# A nanobody interface on the transcriptional regulator MraZ

A tryptophan on a helix marked this site on MraZ, a transcriptional regulator from a Phycisphaerae bacterium. With a second tryptophan and a proline-glycine-proline loop, it formed a nonpolar pocket beside a glutamate-rich helix. All structures and binding outcomes described here were computed, not measured.

Target sequence: MLFTGQTERSIDEKQRISIPKEMRKAFVTEDGSAVVYASPGPNDSIWLWPELKFEAWASMLEQSGLQEEVEMELAREIFSKTSRLEIDKAGRIRLPEKLLKFAQIERQAMLLGVQTHLEVVDANNRGASEDEIMPQQLRDLMHRVRKSRAQRP

Starting nanobody: QVQLVESGGRLVQTGGSLRLSCAASGDTKNIYVMGWFRQAPGKEREFVAAITGSEGRTYYADSVAGRFTISRDNAKNTVALQMNSLKPEDTAIYYCAAKNLISAVYEYDYWGQGTQVTVSS

Modelled complex:
Amino acid sequence: MLFTGQTERSIDEKQRISIPKEMRKAFVTEDGSAVVYASPGPNDSIWLWPELKFEAWASMLEQSGLQEEVEMELAREIFSKTSRLEIDKAGRIRLPEKLLKFAQIERQAMLLGVQTHLEVVDANNRGASEDEIMPQQLRDLMHRVRKSRAQRP
Amino acid sequence: QVQLVESGGRLVQTGGSLRLSCAASGDTKNIYVMGWFRQAPGKEREFVAAITGSEGRTYYADSVAGRFTISRDNAKNTVALQMNSLKPEDTAIYYCAAKNLISAVYEYDYWGQGTQVTVSS
Repeated sequence: MLFTGQTERSIDEKQRISIPKEMRKAFVTEDGSAVVYASPGPNDSIWLWPELKFEAWASMLEQSGLQEEVEMELAREIFSKTSRLEIDKAGRIRLPEKLLKFAQIERQAMLLGVQTHLEVVDANNRGASEDEIMPQQLRDLMHRVRKSRAQRP
Repeated sequence: QVQLVESGGRLVQTGGSLRLSCAASGDTKNIYVMGWFRQAPGKEREFVAAITGSEGRTYYADSVAGRFTISRDNAKNTVALQMNSLKPEDTAIYYCAAKNLISAVYEYDYWGQGTQVTVSS
């Protein structure tokens, strides 16, 4: 499933945020449970992953070209701050306070579809593009075309 | 977007010292790793040193350990490489690099244009 678009959501006093109904199926695991992996993200964000997508992303970090000691430190910083959250019957997840503080998110958030996962940012601090409509896959395609041209012998 | 600008590269004598500086500008708050790489003529770019995290852990290539020191200033937008006991084999273009803690790729995200260091006999 590709995650696209943007949607504003409130965060309640118990730190809960609603997952868009049409996206909840992506978080259902093989055993039928609905699970979200919430990790720190870039630019004061939280990333919300389906289990299989999180595992794929995590395994790519282990195969990085970084120096081994740097890679191990990054893994510690990312995965020690990652939480496995269950989606409740109302379609909500409870975001850990540490992740909300990390991302500086208070009461209003924007959920952004970023292809393999959701990105959660504070509605007031969501960066440079509020109405960006360019799909992630179009940007990736253009980068591959440019690289292909540059690599021709 | 982050821009990295190196400075301080010049000609020095063997045994001399030199301090390189790298200034980061733009959206720098996600940078977790800053480091230095170098490329000598006809060779591949190689890792020199890195500094990470809020605590400033440092990592060095074996070829420079004990001679080079990487540091970060109070603003955390500038990284320096203090190079002591320089040898002719340290001659290279030195590149500053930075990596966000979280990104879609597992390589350094930003690179400077480089500064030339030449060590003469």

Residues are numbered sequentially along each chain, not by an antibody convention. Each trial altered the template, meaning the best design so far, and was compared with it.

## The acidic helix and neighboring loops

Trial 1 combined Y59->E in the binder's CDR2 with S103->T in CDR3. Y59 had rested against target E69 and V70 and hydrogen-bonded to E73, while S103 only grazed target W47 and W57. Predicted binding was far weaker, and no reliable pose emerged. A glutamate among glutamates may have been repelled, but the two substitutions were not separated.

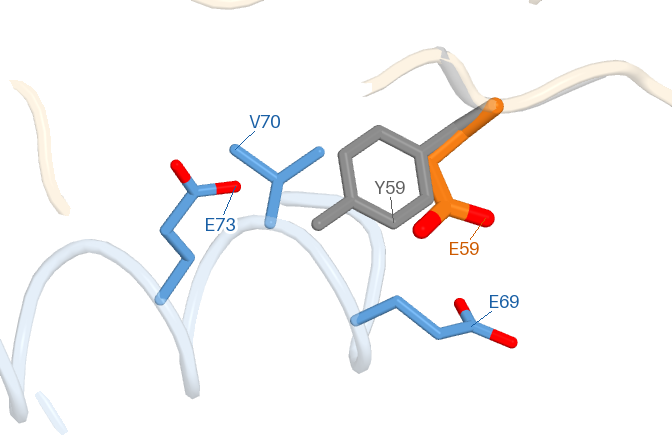
Y59->E is laid onto the template's pose, with the old side chain gray, the new one orange and target E69, V70 and E73 blue. In every panel, a dashed line is a polar contact in that particular model; a bond that most other predictions lack is treated as absent in the text.

In trial 2, Y108->R replaced a CDR3 tyrosine that lay on target L66 and hydrogen-bonded to Q67. The variant was far inferior by the score and could not be placed with confidence. A flexible, charged side chain probably covered the leucine less well than a ring.

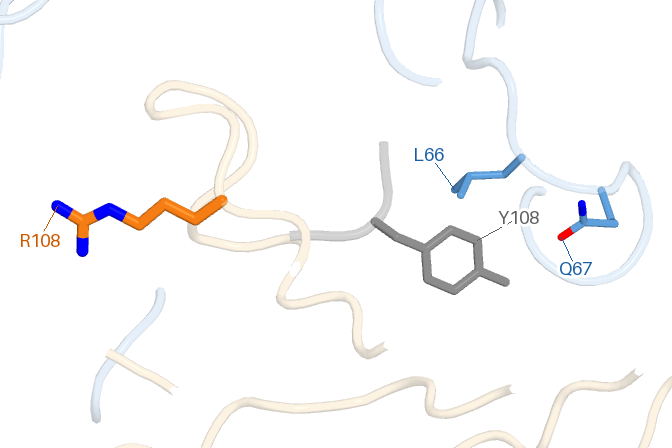
Y108->R is overlaid on the template's pose beside target L66 and Q67.

Trial 3 made T52->R in CDR2, where threonine touched and hydrogen-bonded to target E73. Predicted binding became much weaker, and the pose was uncertain. Although arginine complements glutamate in charge, it may have been too long for so close a position.

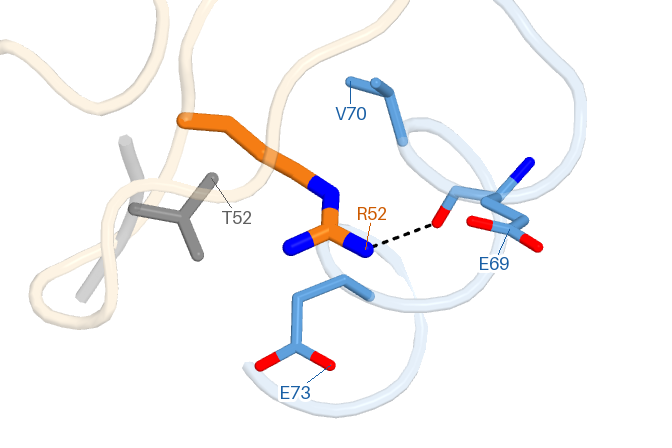
T52->R is shown with target E69, V70 and E73.

Trial 4, R57->H, changed a CDR2 arginine that sat near the like charge of target R76. Predicted binding was essentially unchanged, so the template stayed. H57 hydrogen-bonded to target E73, and binder E107 gained contact with target R152. Any relief from repulsion may have been offset by losing a positive charge near the acidic helix.

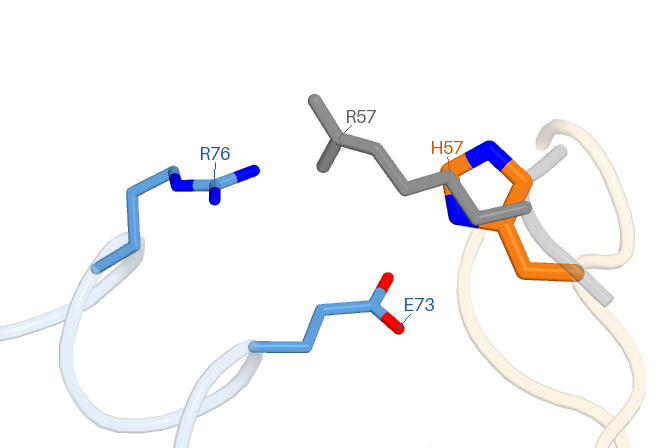
R57->H is shown with target E73 and R76.

Trial 5 introduced D27->L in CDR1, where aspartate only brushed target N43. The variant was about level by the score and was not kept. L27 reached target E132, but a leucine against a charged residue at the rim presumably offered little.

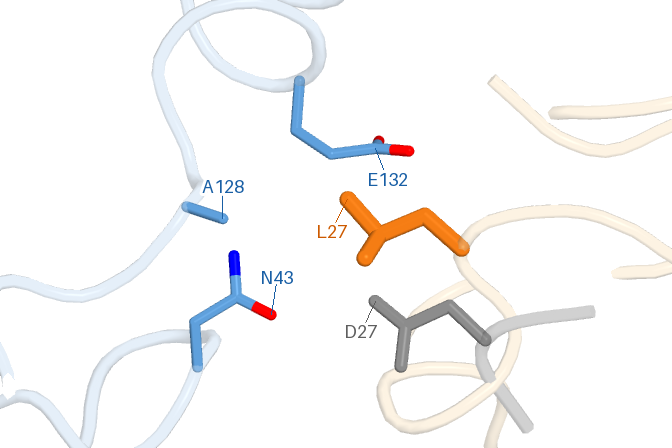
D27->L appears with target N43, A128 and E132.

## The tryptophan pocket and its surroundings

Trial 6 paired Y32->I in CDR1 with Y106->F in CDR3. Y32 had lain across target E73, L74 and E77, hydrogen-bonding to E73. Y106 had contacted target W57, M60, L61 and S64 and hydrogen-bonded to the W57 backbone. Predicted binding hardly changed, and neither substitution was retained.

In a shifted pose, I32 touched only target E77, while F106 met W57, M60, L61 and I78. Binder T52 and Y59 lost their hydrogen bonds to target E73, and Y59 left V70. Nonpolar contact in one place may have balanced the losses in another.

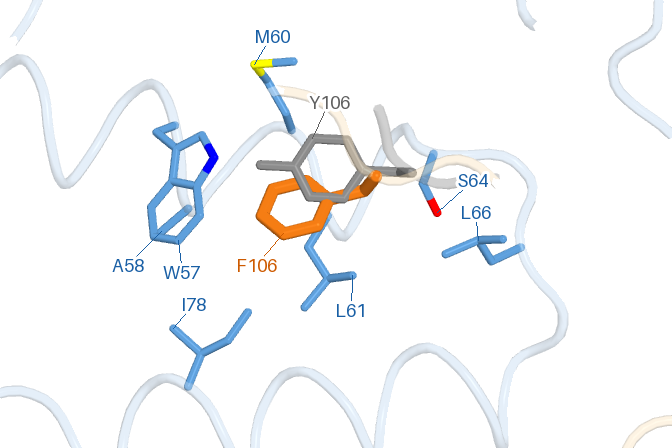
Y106->F is shown with target residues including W57, M60, L61 and I78.

Trial 7 joined N30->F in CDR1 to I102->G in CDR3. N30 had touched target P42 and hydrogen-bonded to the side chain and backbone of N43. I102 had occupied the pocket formed by target P40, G41, P42, W47, W57 and I78. Predicted binding was far weaker, with no dependable pose. Emptying the pocket, removing the hydrogen bonds, or both could have been responsible.

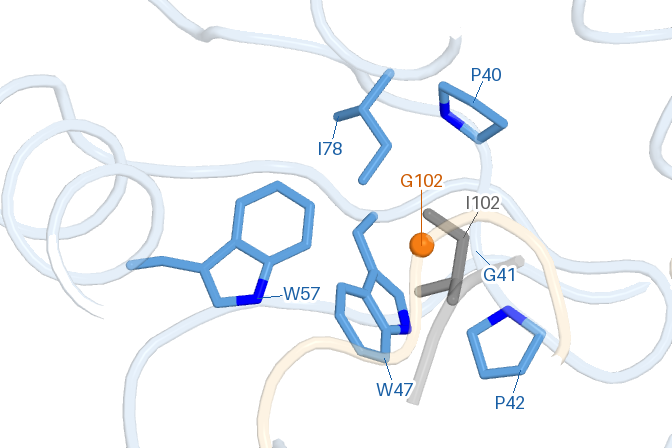
I102->G is shown among target P40, G41, P42, W47, W57 and I78.

Trial 8 shortened the same pocket isoleucine by one carbon, through I102->V. This design was superior by the score and became the template. Valine touched the same target residues, so the contacts alone did not explain the gain. The smaller branched side chain may have fitted with less strain.

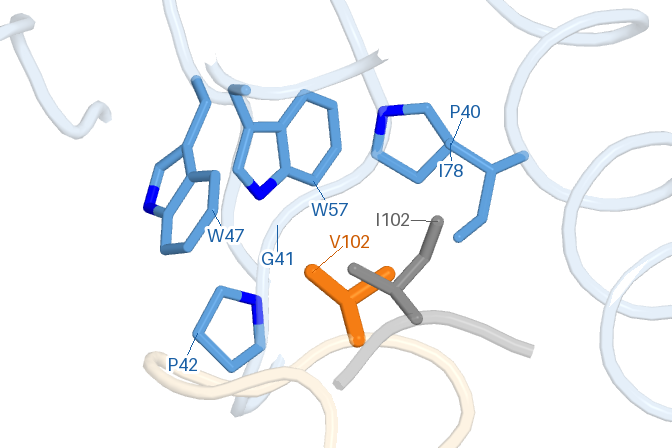
I102->V is shown among target P40, G41, P42, W47, W57 and I78.

## CDR2 and the flanks of CDR3

Trial 9 made V105->L at a CDR3 position with no consistent target contact. Predicted binding was much weaker. L105 reached target R144 and V145, binder Y106 exchanged its hydrogen bond to the W57 backbone for a backbone-to-backbone bond with target G65, and binder T52 lost contact with target V70. The longer side chain had probably disturbed the seating of the loop.

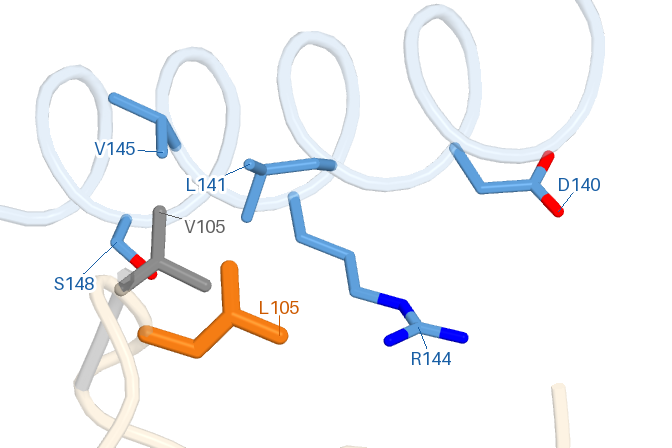
V105->L appears with target D140, L141, R144, V145 and S148.

Trial 10 repeated Y59->E and S103->T on the V102 template, where Y59 still engaged target E69, V70 and E73 and S103 skimmed target W47. The pair was again far inferior by the score, with no settled pose. Charge repulsion remained plausible, although the threonine could also have contributed.

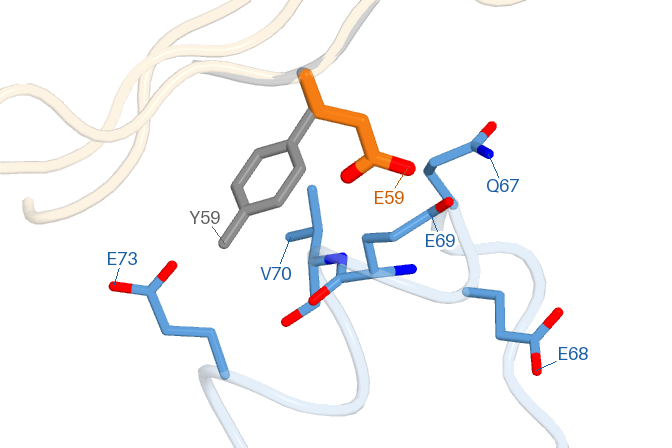
Y59->E is laid onto the template's pose near target Q67, E68, E69, V70 and E73.

Trial 11 combined Y59->K, facing those same helix residues, with L101->P, which removed a CDR3 leucine lying against target E77 and I78. Predicted binding was far weaker, and the binder could not be reliably positioned. Proline restricts the backbone and may have distorted CDR3, so the lysine could not be judged on its own.

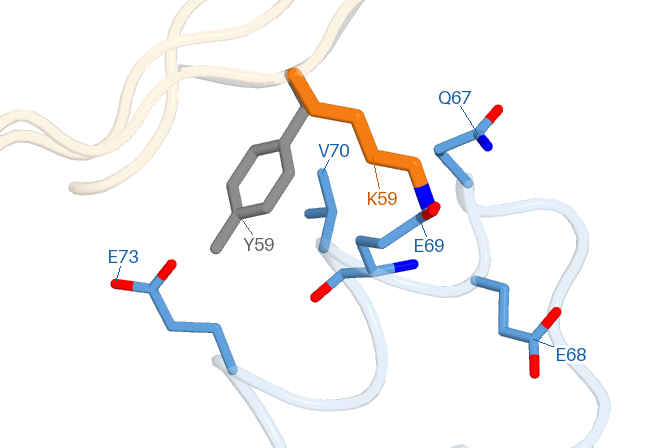
Y59->K is overlaid on the template's pose near target Q67, E68, E69, V70 and E73.

In trial 12, Y108->F removed the hydroxyl from a tyrosine that, in this template, simply rested on target L66. The result was inferior by the score. F108 kept that contact, and binder Y106 gained one with target S64, leaving the decline unexplained. The hydroxyl may have suited this partly polar edge.

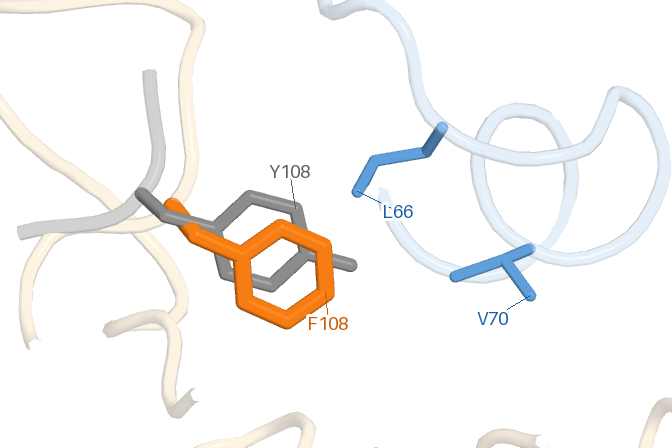
Y108->F is shown with target L66 and V70.

Trial 13 brought together Y59->S and Y106->F. Y59 had contacted target E69 and V70 and hydrogen-bonded to E73, while Y106 had covered target W57, M60 and L61 and hydrogen-bonded to W57. Predicted binding was stronger, and both substitutions joined V102 in the template.

S59 touched and hydrogen-bonded to target E69, and F106 kept the ring's nonpolar contacts. Binder Y32 and T52 lost their hydrogen bonds to target E73, which now formed a salt bridge with binder R57. The small serine may have made room for that pairing, but neither substitution was tested alone.

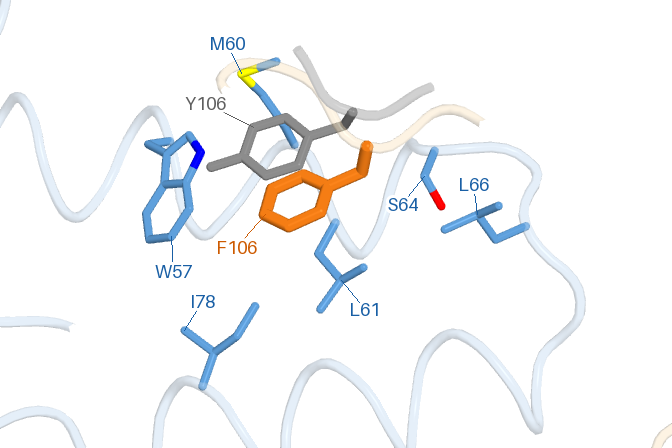
Y106->F appears with target W57, M60, L61, S64, L66 and I78.

## CDR3 at the pocket

Trial 14 applied L101->F to the leucine beside target E77 and I78. The variant proved far inferior by the score. F101 kept both partners and also reached the target's P40 and F102. Despite the added contacts, the rigid ring may have crowded the edge of the pocket.

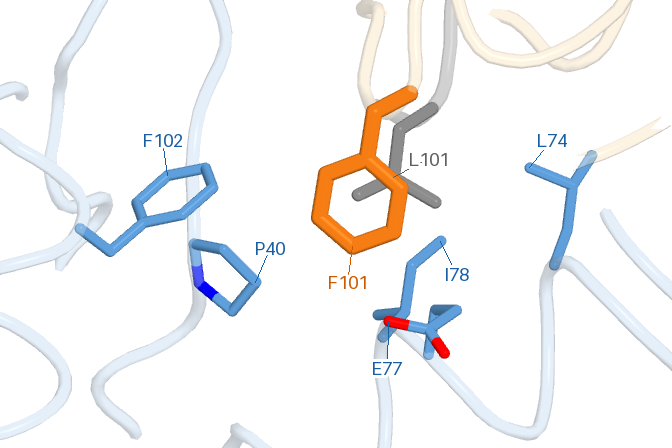
L101->F is shown with target P40, L74, E77, I78 and F102.

In trial 15, V102->Q replaced the valine nestled among target P40, G41, P42, W47, W57 and I78. Much weaker predicted binding followed. Q102 retained only P40 and G41, and binder N30 lost its hydrogen bonds to target N43, although binder F106 gained contact with target I78. A long, polar side chain apparently fitted the nonpolar pocket poorly.

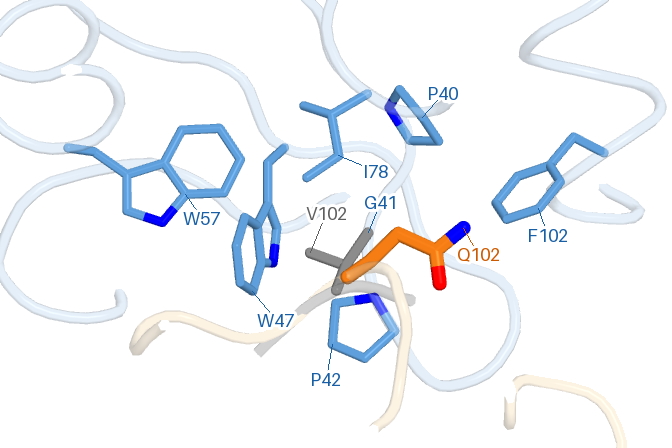
V102->Q is shown with target residues including P40, G41, W47, W57 and I78.

Trial 16 made L101->N, again at the leucine contacting target E77 and I78. Predicted binding was far weaker, and no trustworthy pose was found. Asparagine is close to leucine in size, which suggested that nonpolar character mattered here as well as fit.

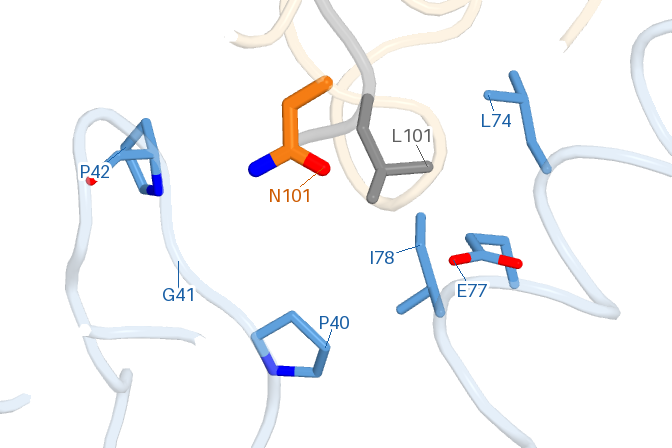
L101->N is laid onto the template's pose near target P40, G41, P42, L74, E77 and I78.

Trial 17, V102->T, exchanged a methyl for a hydroxyl on the valine in the tryptophan pocket. By the score, this design was inferior. T102 hydrogen-bonded to the backbone of target G41 but touched only G41 and I78, and binder N30 again lost its bonds to target N43. The new hydrogen bond probably did not repay the lost contact with the prolines and tryptophans.

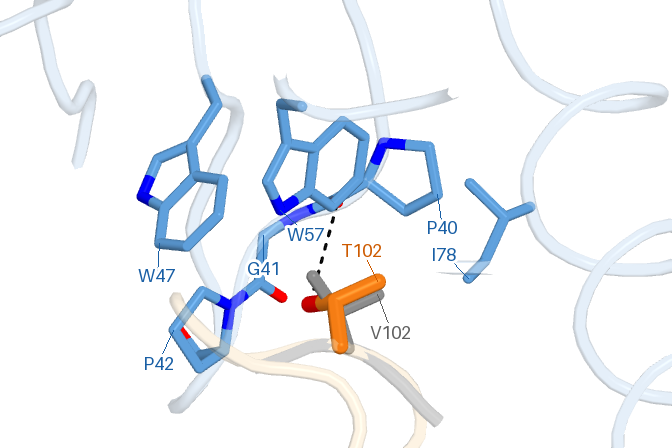
V102->T appears among target P40, G41, P42, W47, W57 and I78.

## The whole interface

The best design came from trial 13 and carried Y59->S, I102->V and Y106->F. Its predicted binding was far stronger than that of the starting nanobody, and its interface was modelled with confidence.

Final nanobody: QVQLVESGGRLVQTGGSLRLSCAASGDTKNIYVMGWFRQAPGKEREFVAAITGSEGRTSYADSVAGRFTISRDNAKNTVALQMNSLKPEDTAIYYCAAKNLVSAVFEYDYWGQGTQVTVSS

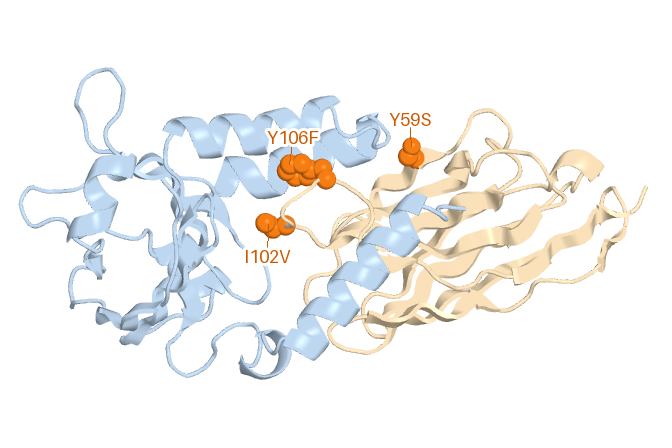
The final complex shows the target in pale blue and the binder in pale orange, with side chains that differ from the start as orange spheres.

The predictions favored a closely fitted nonpolar core in the binder's CDR3: valine at 102 in the tryptophan pocket, leucine at 101 against target I78, an aromatic ring at 106 over target W57, M60 and L61, and tyrosine at 108 on target L66. Around this core they favored polar partners, with binder N30 bonded to target N43, a compact T52 against the acidic helix and, in combination with F106, a serine at 59 bonded to target E69 while binder R57 paired with E73.

They disfavored polar side chains at binder positions 101 and 102, added bulk at 52, 101 and 105, and arginine or phenylalanine at 108. Charge at 59, proline at 101 and glycine at 102 also fared poorly, though each was tried only alongside another substitution. At this site, fit appeared to matter more than additional contacts.